# Designing a Minibinder for a Halobacterial Translational Repressor

The target is a cytotoxic translational repressor from a toxin-antitoxin stability system in Halobacteria. The site spans helices, strands and loops, and mixes acidic side chains with nonpolar ones.

Target sequence, possibly one domain of the protein: MAHEVVLTETLVETLEQFETDDAERIINKLEDIGDFPDHFLDRLKNHPGYKLRVGDFRVLIDWDKDNEVIYAIDAFERKKEYRELGKYREVWGSWRDDE

Starting design, a helical minibinder of 94 residues: MEARVLRDLERAYRLMVEKYAEAKRRGGEVPAHVLALWAKFTMRHLRRAYRRLAAQPDPDPELLRKLADLLGKVQEVYRRARVLLERERARRAQ

Folding the sequences together gives this model.
Amino acid sequence: MAHEVVLTETLVETLEQFETDDAERIINKLEDIGDFPDHFLDRLKNHPGYKLRVGDFRVLIDWDKDNEVIYAIDAFERKKEYRELGKYREVWGSWRDDE
Amino acid sequence: MEARVLRDLERAYRLMVEKYAEAKRRGGEVPAHVLALWAKFTMRHLRRAYRRLAAQPDPDPELLRKLADLLGKVQEVYRRARVLLERERARRAQ
Repeated sequence: MAHEVVLTETLVETLEQFETDDAERIINKLEDIGDFPDHFLDRLKNHPGYKLRVGDFRVLIDWDKDNEVIYAIDAFERKKEYRELGKYREVWGSWRDDE
Repeated sequence: MEARVLRDLERAYRLMVEKYAEAKRRGGEVPAHVLALWAKFTMRHLRRAYRRLAAQPDPDPELLRKLADLLGKVQEVYRRARVLLERERARRAQ
């Protein structure tokens, strides 16, 4: 049940654009999810990914259940969710080490 | 599975070293702060991974050593990011 949580470079770069309190809140929340992913993660509609809610923000998640790994891909305000999800449809999974 | 986890975390460490060099070059509080948060996050996962492996019957000693070595490396990134963050905060306070 304890999953590894991996922060991607894209997420880190996005958080550098946020207010420091918001970035800290997001990372602190991500520390909690590996033990209870079912509790924290909601499946996206018509998308292979999941989302984590952190106040007014959403964290885009690729949950690799077979390997018990959670990739935190990017973060955005909840009102931008639809637009931001479109960016990832053709590259979904590219952050996984397939080699 | 442990090999993939170790490889993912080793990759994260290499990216952190690059982000540290970038943070030094750019200056400002935010890059140092985010790097410190990322390093601290990664340290916690490495400690958890180490404890989980060590609790197994007959754990692979080479994997334990690699996790401990990587933990030490990420701890140094955290320490350096914290120093950089403190310096940026001191400059702002002048």

All structures and outcomes here are computed predictions, untested by experiment. Each candidate is made from the running best and compared with it. Mutated residues always belong to the binder.

## The first helix and its acidic neighbours

Q: Is predicted binding up, down or flat after aspartate 8 to glutamine and lysine 19 to histidine?

A: Up, and this candidate becomes the running best. Asp8 sits near the like charges of target Glu4 and Asp97, whereas neutral Gln8 rests against Asp97 and hydrogen-bonds to target Tyr71. Position 19 trades a salt bridge with target Glu16 for a hydrogen bond to Glu9. Relief of repulsion plausibly helps, though both mutations may contribute.

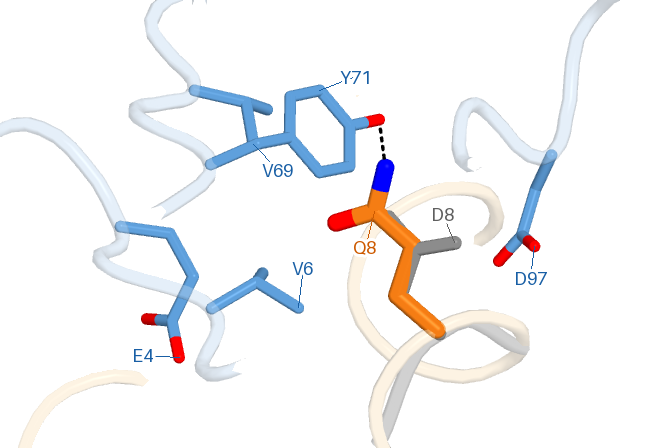
Aspartate 8 to glutamine, with the old side chain gray, the new one orange, and target residues including Glu4, Tyr71 and Asp97 blue. Each close-up shows one of several predicted models, with close polar atoms joined by dashes; the text follows the consensus of the predictions, so the two can differ.

Q: Is leucine 15 to lysine enhancing, neutral or detrimental for modelled affinity?

A: Enhancing, and the mutation is carried forward. Lys15 keeps leucine's contact with target Glu9 and adds a salt bridge to it. The matching of opposite charges probably helps, although the binder also shifts position.

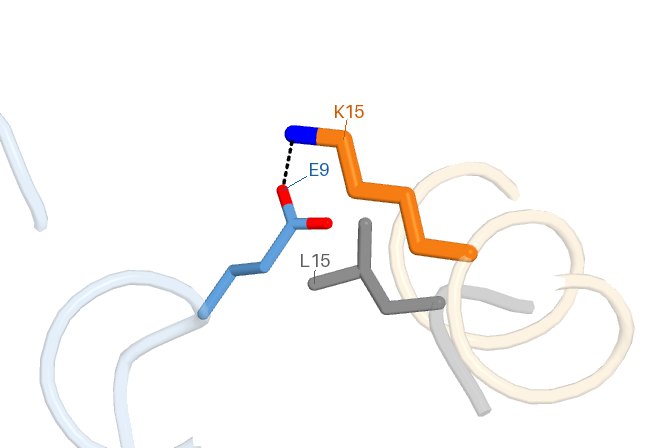
Leucine 15 to lysine, beside target Glu9.

## Contacts across the first and second helices

Q: What is the likely effect of arginine 26 to tyrosine with valine 30 to alanine?

A: Likely no real change, so neither is kept. Arg26 only grazes the target, and Tyr26 finds no lasting partner. Val30 lies against target Thr20 and Ala23, while the smaller alanine just brushes Glu16 and Thr20 as the binder resettles.

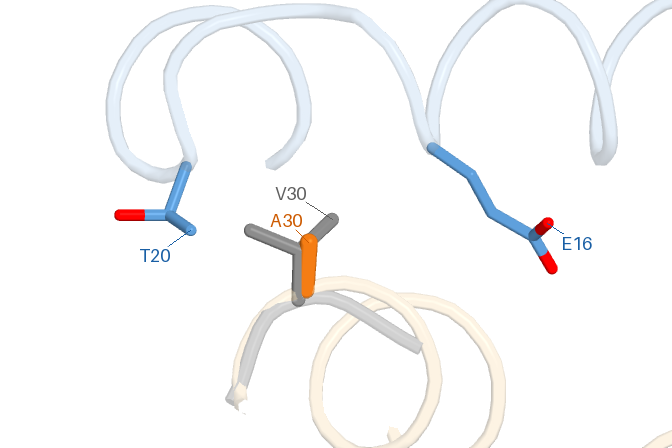
Valine 30 to alanine near target Glu16 and Thr20, with the old binder overlaid on the new pose.

Q: Up, down or flat: predicted binding after lysine 15 to glutamate and arginine 48 to valine?

A: Sharply down, and both are dropped. Glu15 replaces the salt bridge to target Glu9 with a like charge. Val48 loses arginine's salt bridge to target Glu4 and its hydrogen bond to the Asn67 backbone. Either loss could matter on this acidic surface.

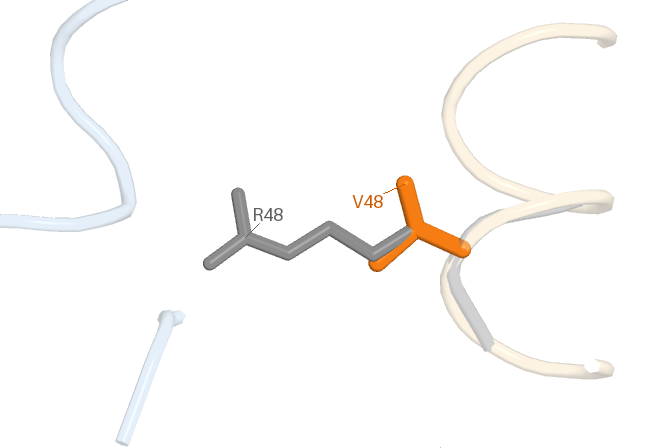
Arginine 48 to valine, with the old binder overlaid on the new pose and no target residue near enough to draw.

Q: How does histidine 19 to lysine affect computed affinity: is it enhancing, neutral or detrimental?

A: Detrimental, so His19 stays. Histidine hydrogen-bonds to target Glu9 and Glu16 and touches Glu13, while lysine only forms a salt bridge with Glu16, and the binder moves. In this design, the added charge seems not to repay the lost contacts.

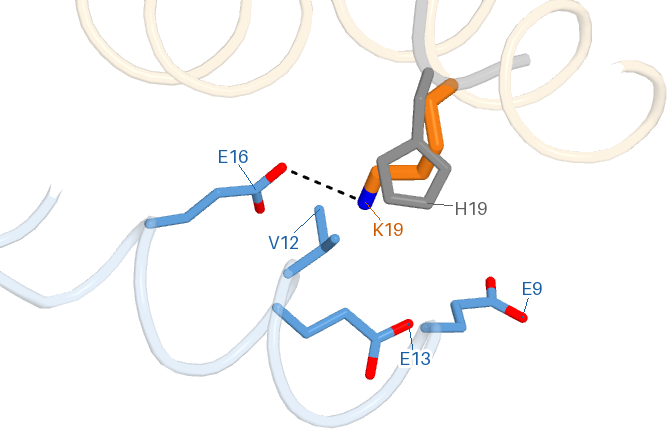
Histidine 19 to lysine, with target Glu9, Val12, Glu13 and Glu16.

Q: What is valine 5 to methionine likely to do?

A: Likely a large loss in binding, and it is set aside. Val5 scarcely reaches target Asp97, and Met5 holds no stable contact. Binder His33 lets go of target Glu24 elsewhere, but the local contacts do not explain the drop.

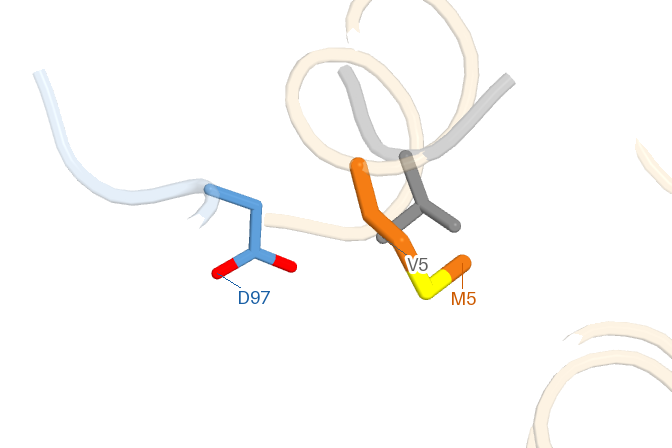
Valine 5 to methionine, with target Asp97.

## The second helix and the target's nonpolar patch

Q: Does predicted binding go up, go down or stay flat after valine 34 to leucine and lysine 40 to glutamate?

A: Far down, so the running best stands. Val34 nestles against target Val12, Leu15 and Ile27, while the longer leucine meets Leu15 and Glu16 in a shifted complex. Glu40 forfeits lysine's salt bridge to target Glu31. The effects of size and charge cannot be separated here.

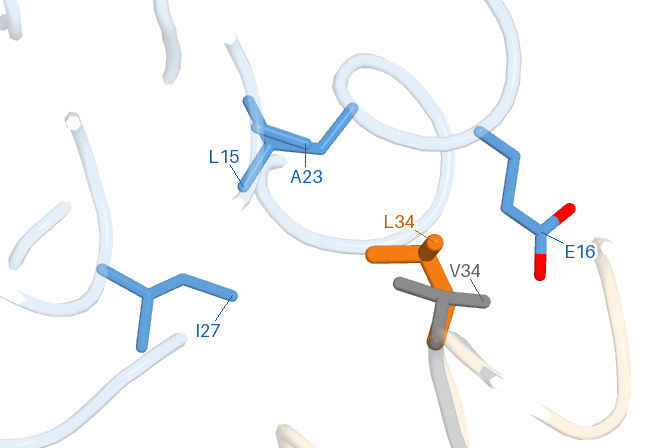
Valine 34 to leucine near target Leu15, Glu16 and Ile27, with the old binder overlaid on the new pose.

Q: Enhancing, neutral or detrimental: what does leucine 37 to phenylalanine do to modelled affinity?

A: It is strongly detrimental and is not kept. Leu37 contacts target Leu7, Leu30 and Glu31, but Phe37 lies against Ile27 instead. The rigid ring may be too bulky for this spot.

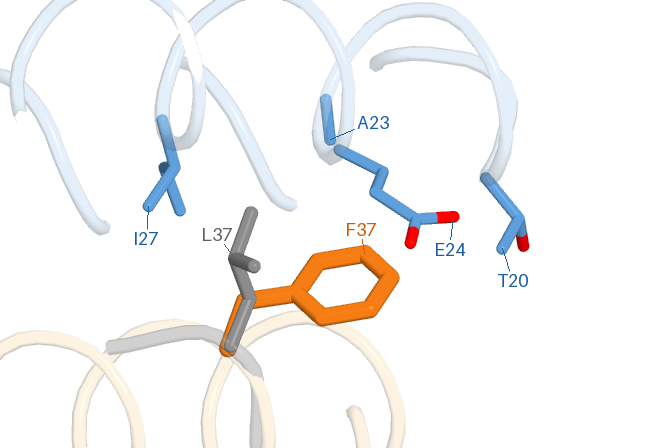
Leucine 37 to phenylalanine near target Ala23, Glu24 and Ile27, with the old binder overlaid on the new pose.

Q: What is the likely effect of histidine 33 to phenylalanine with phenylalanine 41 to asparagine?

A: Likely a large loss in binding, and the candidate is dropped. Phe33 touches target Thr20 and Glu24 but lacks histidine's hydrogen bond to Glu24. Phe41 covers target Val5, Leu7 and Leu30, whereas Asn41 rests only on Leu7 and hydrogen-bonds to the backbone of Val5 and Leu7. Lost nonpolar burial is a plausible cause, though neither mutation is tested alone.

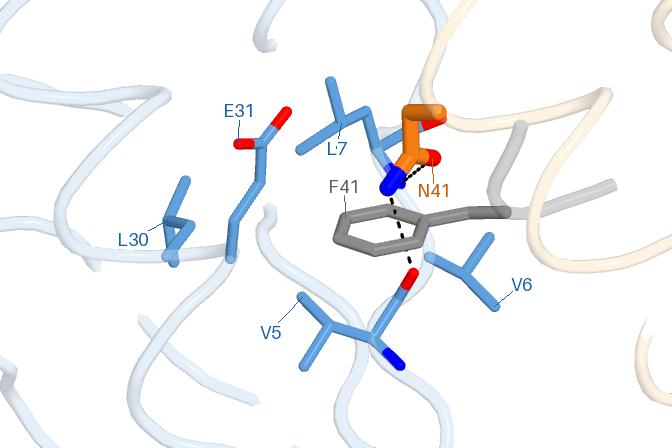
Phenylalanine 41 to asparagine, with target Val5, Leu7 and Leu30.

Q: Is predicted binding up, down or flat after histidine 33 to phenylalanine and leucine 37 to alanine?

A: Sharply up, making this the running best. Phe33 keeps histidine's packing against target Glu24 and Ile27, without the hydrogen bond. Ala37 gives up target Leu7, Leu30 and Glu31 for Ile27. Farther off, binder Gln8 gains hydrogen bonds to target Tyr71 and the Trp95 backbone. A small residue one turn from the ring may let the helix seat better, but the credit belongs to the pair.

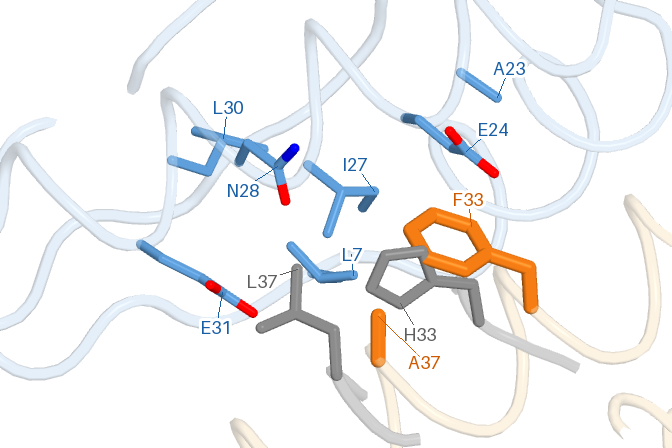
Histidine 33 to phenylalanine and leucine 37 to alanine, with target Leu7, Glu24, Ile27, Leu30 and Glu31.

## Around target Glu16

Q: Is histidine 19 to lysine with arginine 82 to lysine enhancing, neutral or detrimental for computed affinity?

A: Neutral, and neither is adopted. Lys19 exchanges hydrogen bonds to target Glu9 and Glu16 for salt bridges to Glu13 and Glu16. Neither residue at position 82 holds a target contact. Reaching Glu13 may be why lysine is tolerated here, unlike in the earlier candidate.

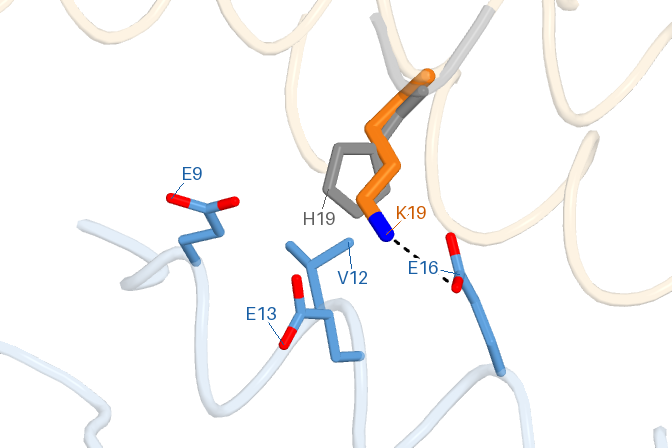
Histidine 19 to lysine, among target Glu9, Val12, Glu13 and Glu16.

Q: What is the likely result of valine 30 to lysine?

A: Likely a loss in binding, so Val30 remains. Valine sits against target Glu16 and Thr20, while lysine hydrogen-bonds to the backbone of Glu16 and Phe18. Binder Arg89 also loses its salt bridge to target Glu24. The new bonds may not offset that loss and the cost of confining a flexible, charged side chain.

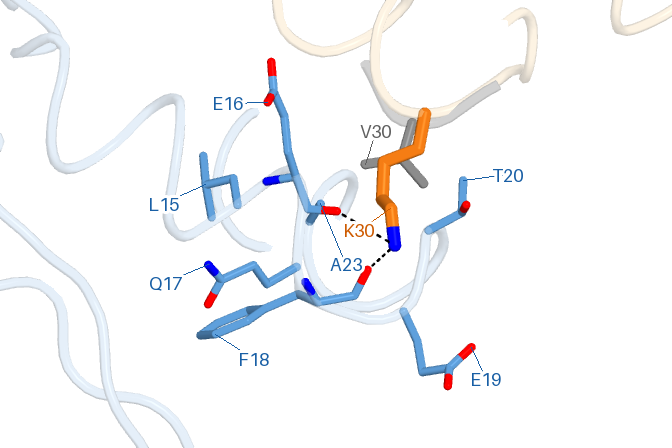
Valine 30 to lysine, with target Glu16, Phe18 and Thr20.

## The target's strands and acidic tail

Q: Up, down or flat: predicted binding after phenylalanine 41 to glutamine and histidine 45 to arginine?

A: Far down, and both are discarded. Gln41 hydrogen-bonds to the backbone of target Val5 but loses the ring's contacts with Leu30 and Glu31. Arg45 forms a salt bridge with target Glu4, which histidine simply touches. Again, new polar bonds appear unable to replace the ring, although the second mutation clouds the comparison.

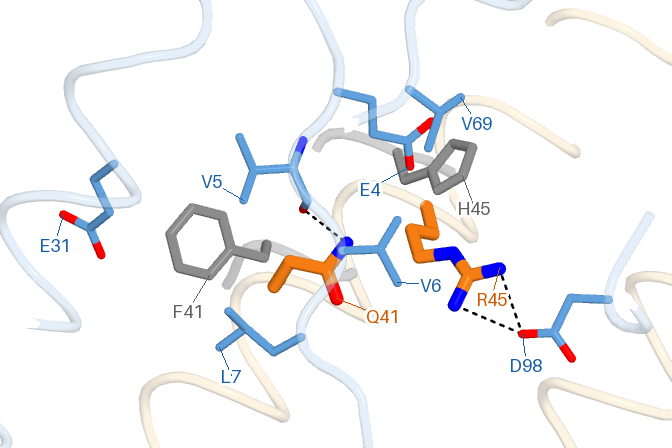
Phenylalanine 41 to glutamine and histidine 45 to arginine, with target Glu4, Val5, Val6 and Leu7.

Q: For modelled affinity, is arginine 7 to tyrosine with lysine 15 to histidine enhancing, neutral or detrimental?

A: Neutral, leaving the running best unchanged. Arg7 only skims the target's tail, while Tyr7 lies against its Asp98 and Glu99 and hydrogen-bonds to the Glu99 backbone. His15 touches target Glu9, as does Lys15, which has no salt bridge in this running best. Binder Arg11 loses its bridge to target Asp97, perhaps cancelling any gain.

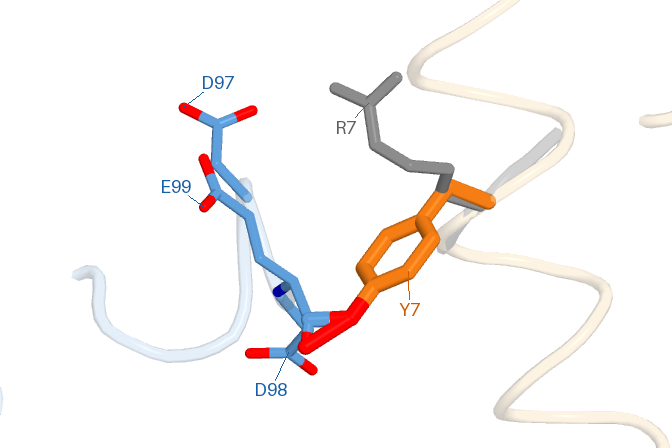
Arginine 7 to tyrosine, with target Asp97, Asp98 and Glu99.

Q: What is the likely effect of arginine 44 to proline?

A: Likely a large loss in binding, so Arg44 stays. Both residues make only glancing contact with the target. Proline, however, lacks the backbone hydrogen that a helix relies on and may distort the second helix. Consistent with that, binder Trp38 loses its hydrogen bond to the backbone of target Leu7.

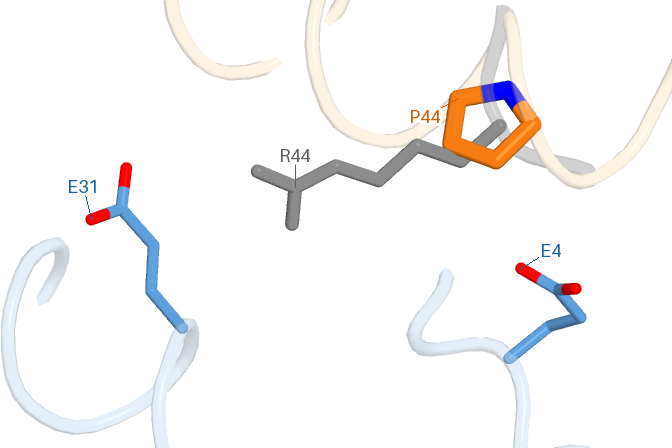
Arginine 44 to proline, with target Glu4 and Glu31.

Q: Is predicted binding up, down or flat after arginine 11 to tyrosine and arginine 48 to asparagine?

A: Flat, and neither is carried forward. Tyr11 swaps a salt bridge with target Asp97 for packing against Asp98 and Glu99. Asn48 hydrogen-bonds to target Glu4 in place of arginine's bonds to the backbone of Asn67 and Glu68. These exchanges seem to balance.

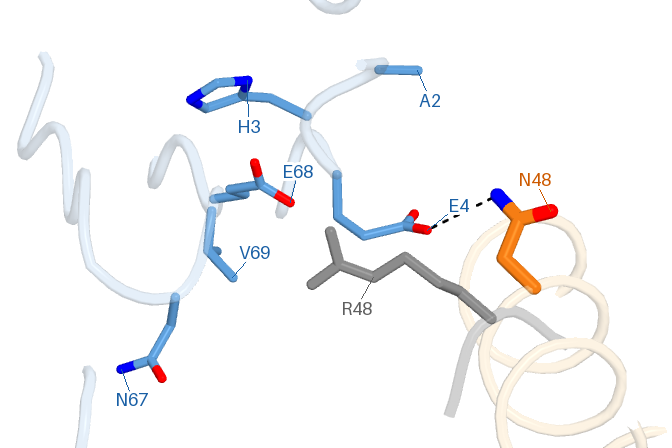
Arginine 48 to asparagine, with target Glu4, Asn67 and Glu68.

## The whole interface

The best design overall carries Gln8, Lys15, His19, Phe33 and Ala37. It is predicted to bind far better than the start, with a confidently modelled interface.

Final sequence: MEARVLRQLERAYRKMVEHYAEAKRRGGEVPAFVLAAWAKFTMRHLRRAYRRLAAQPDPDPELLRKLADLLGKVQEVYRRARVLLERERARRAQ

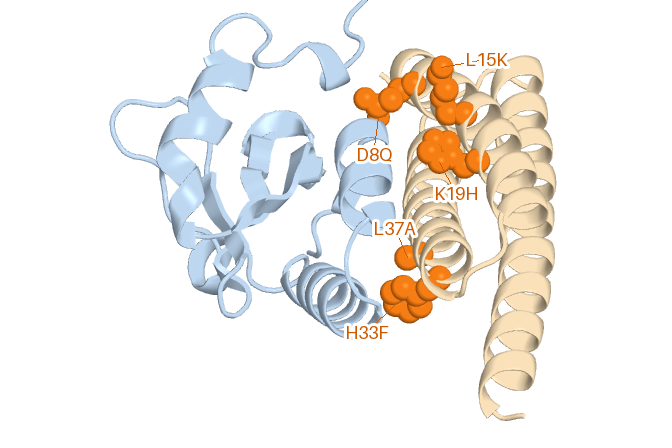
The final complex, with the target pale blue, the binder pale orange, and side chains that differ from the start as orange spheres.

The predictions favor a nonpolar face on the binder's second helix, with Val34, Trp38 and Phe41 covering target Val5, Leu7, Val12, Leu15 and Leu30. Beside these, they favor aromatic Phe33 paired with small Ala37 over target Ile27.

Around that core, they favor polar or positive partners for the target's acids: neutral Gln8 near Asp97, lysine or perhaps histidine at 15 beside Glu9, and His19 between Glu9 and Glu16. Binder Lys40 and Arg48 add polar links, though neither is tested alone.

They disfavor phenylalanine at binder position 37, lysine at 30, proline at 44 and, for unclear reasons, methionine at 5. On the weaker evidence of paired mutations, they also disfavor acidic residues at 8, 15 and 40, and polar replacements for Phe41.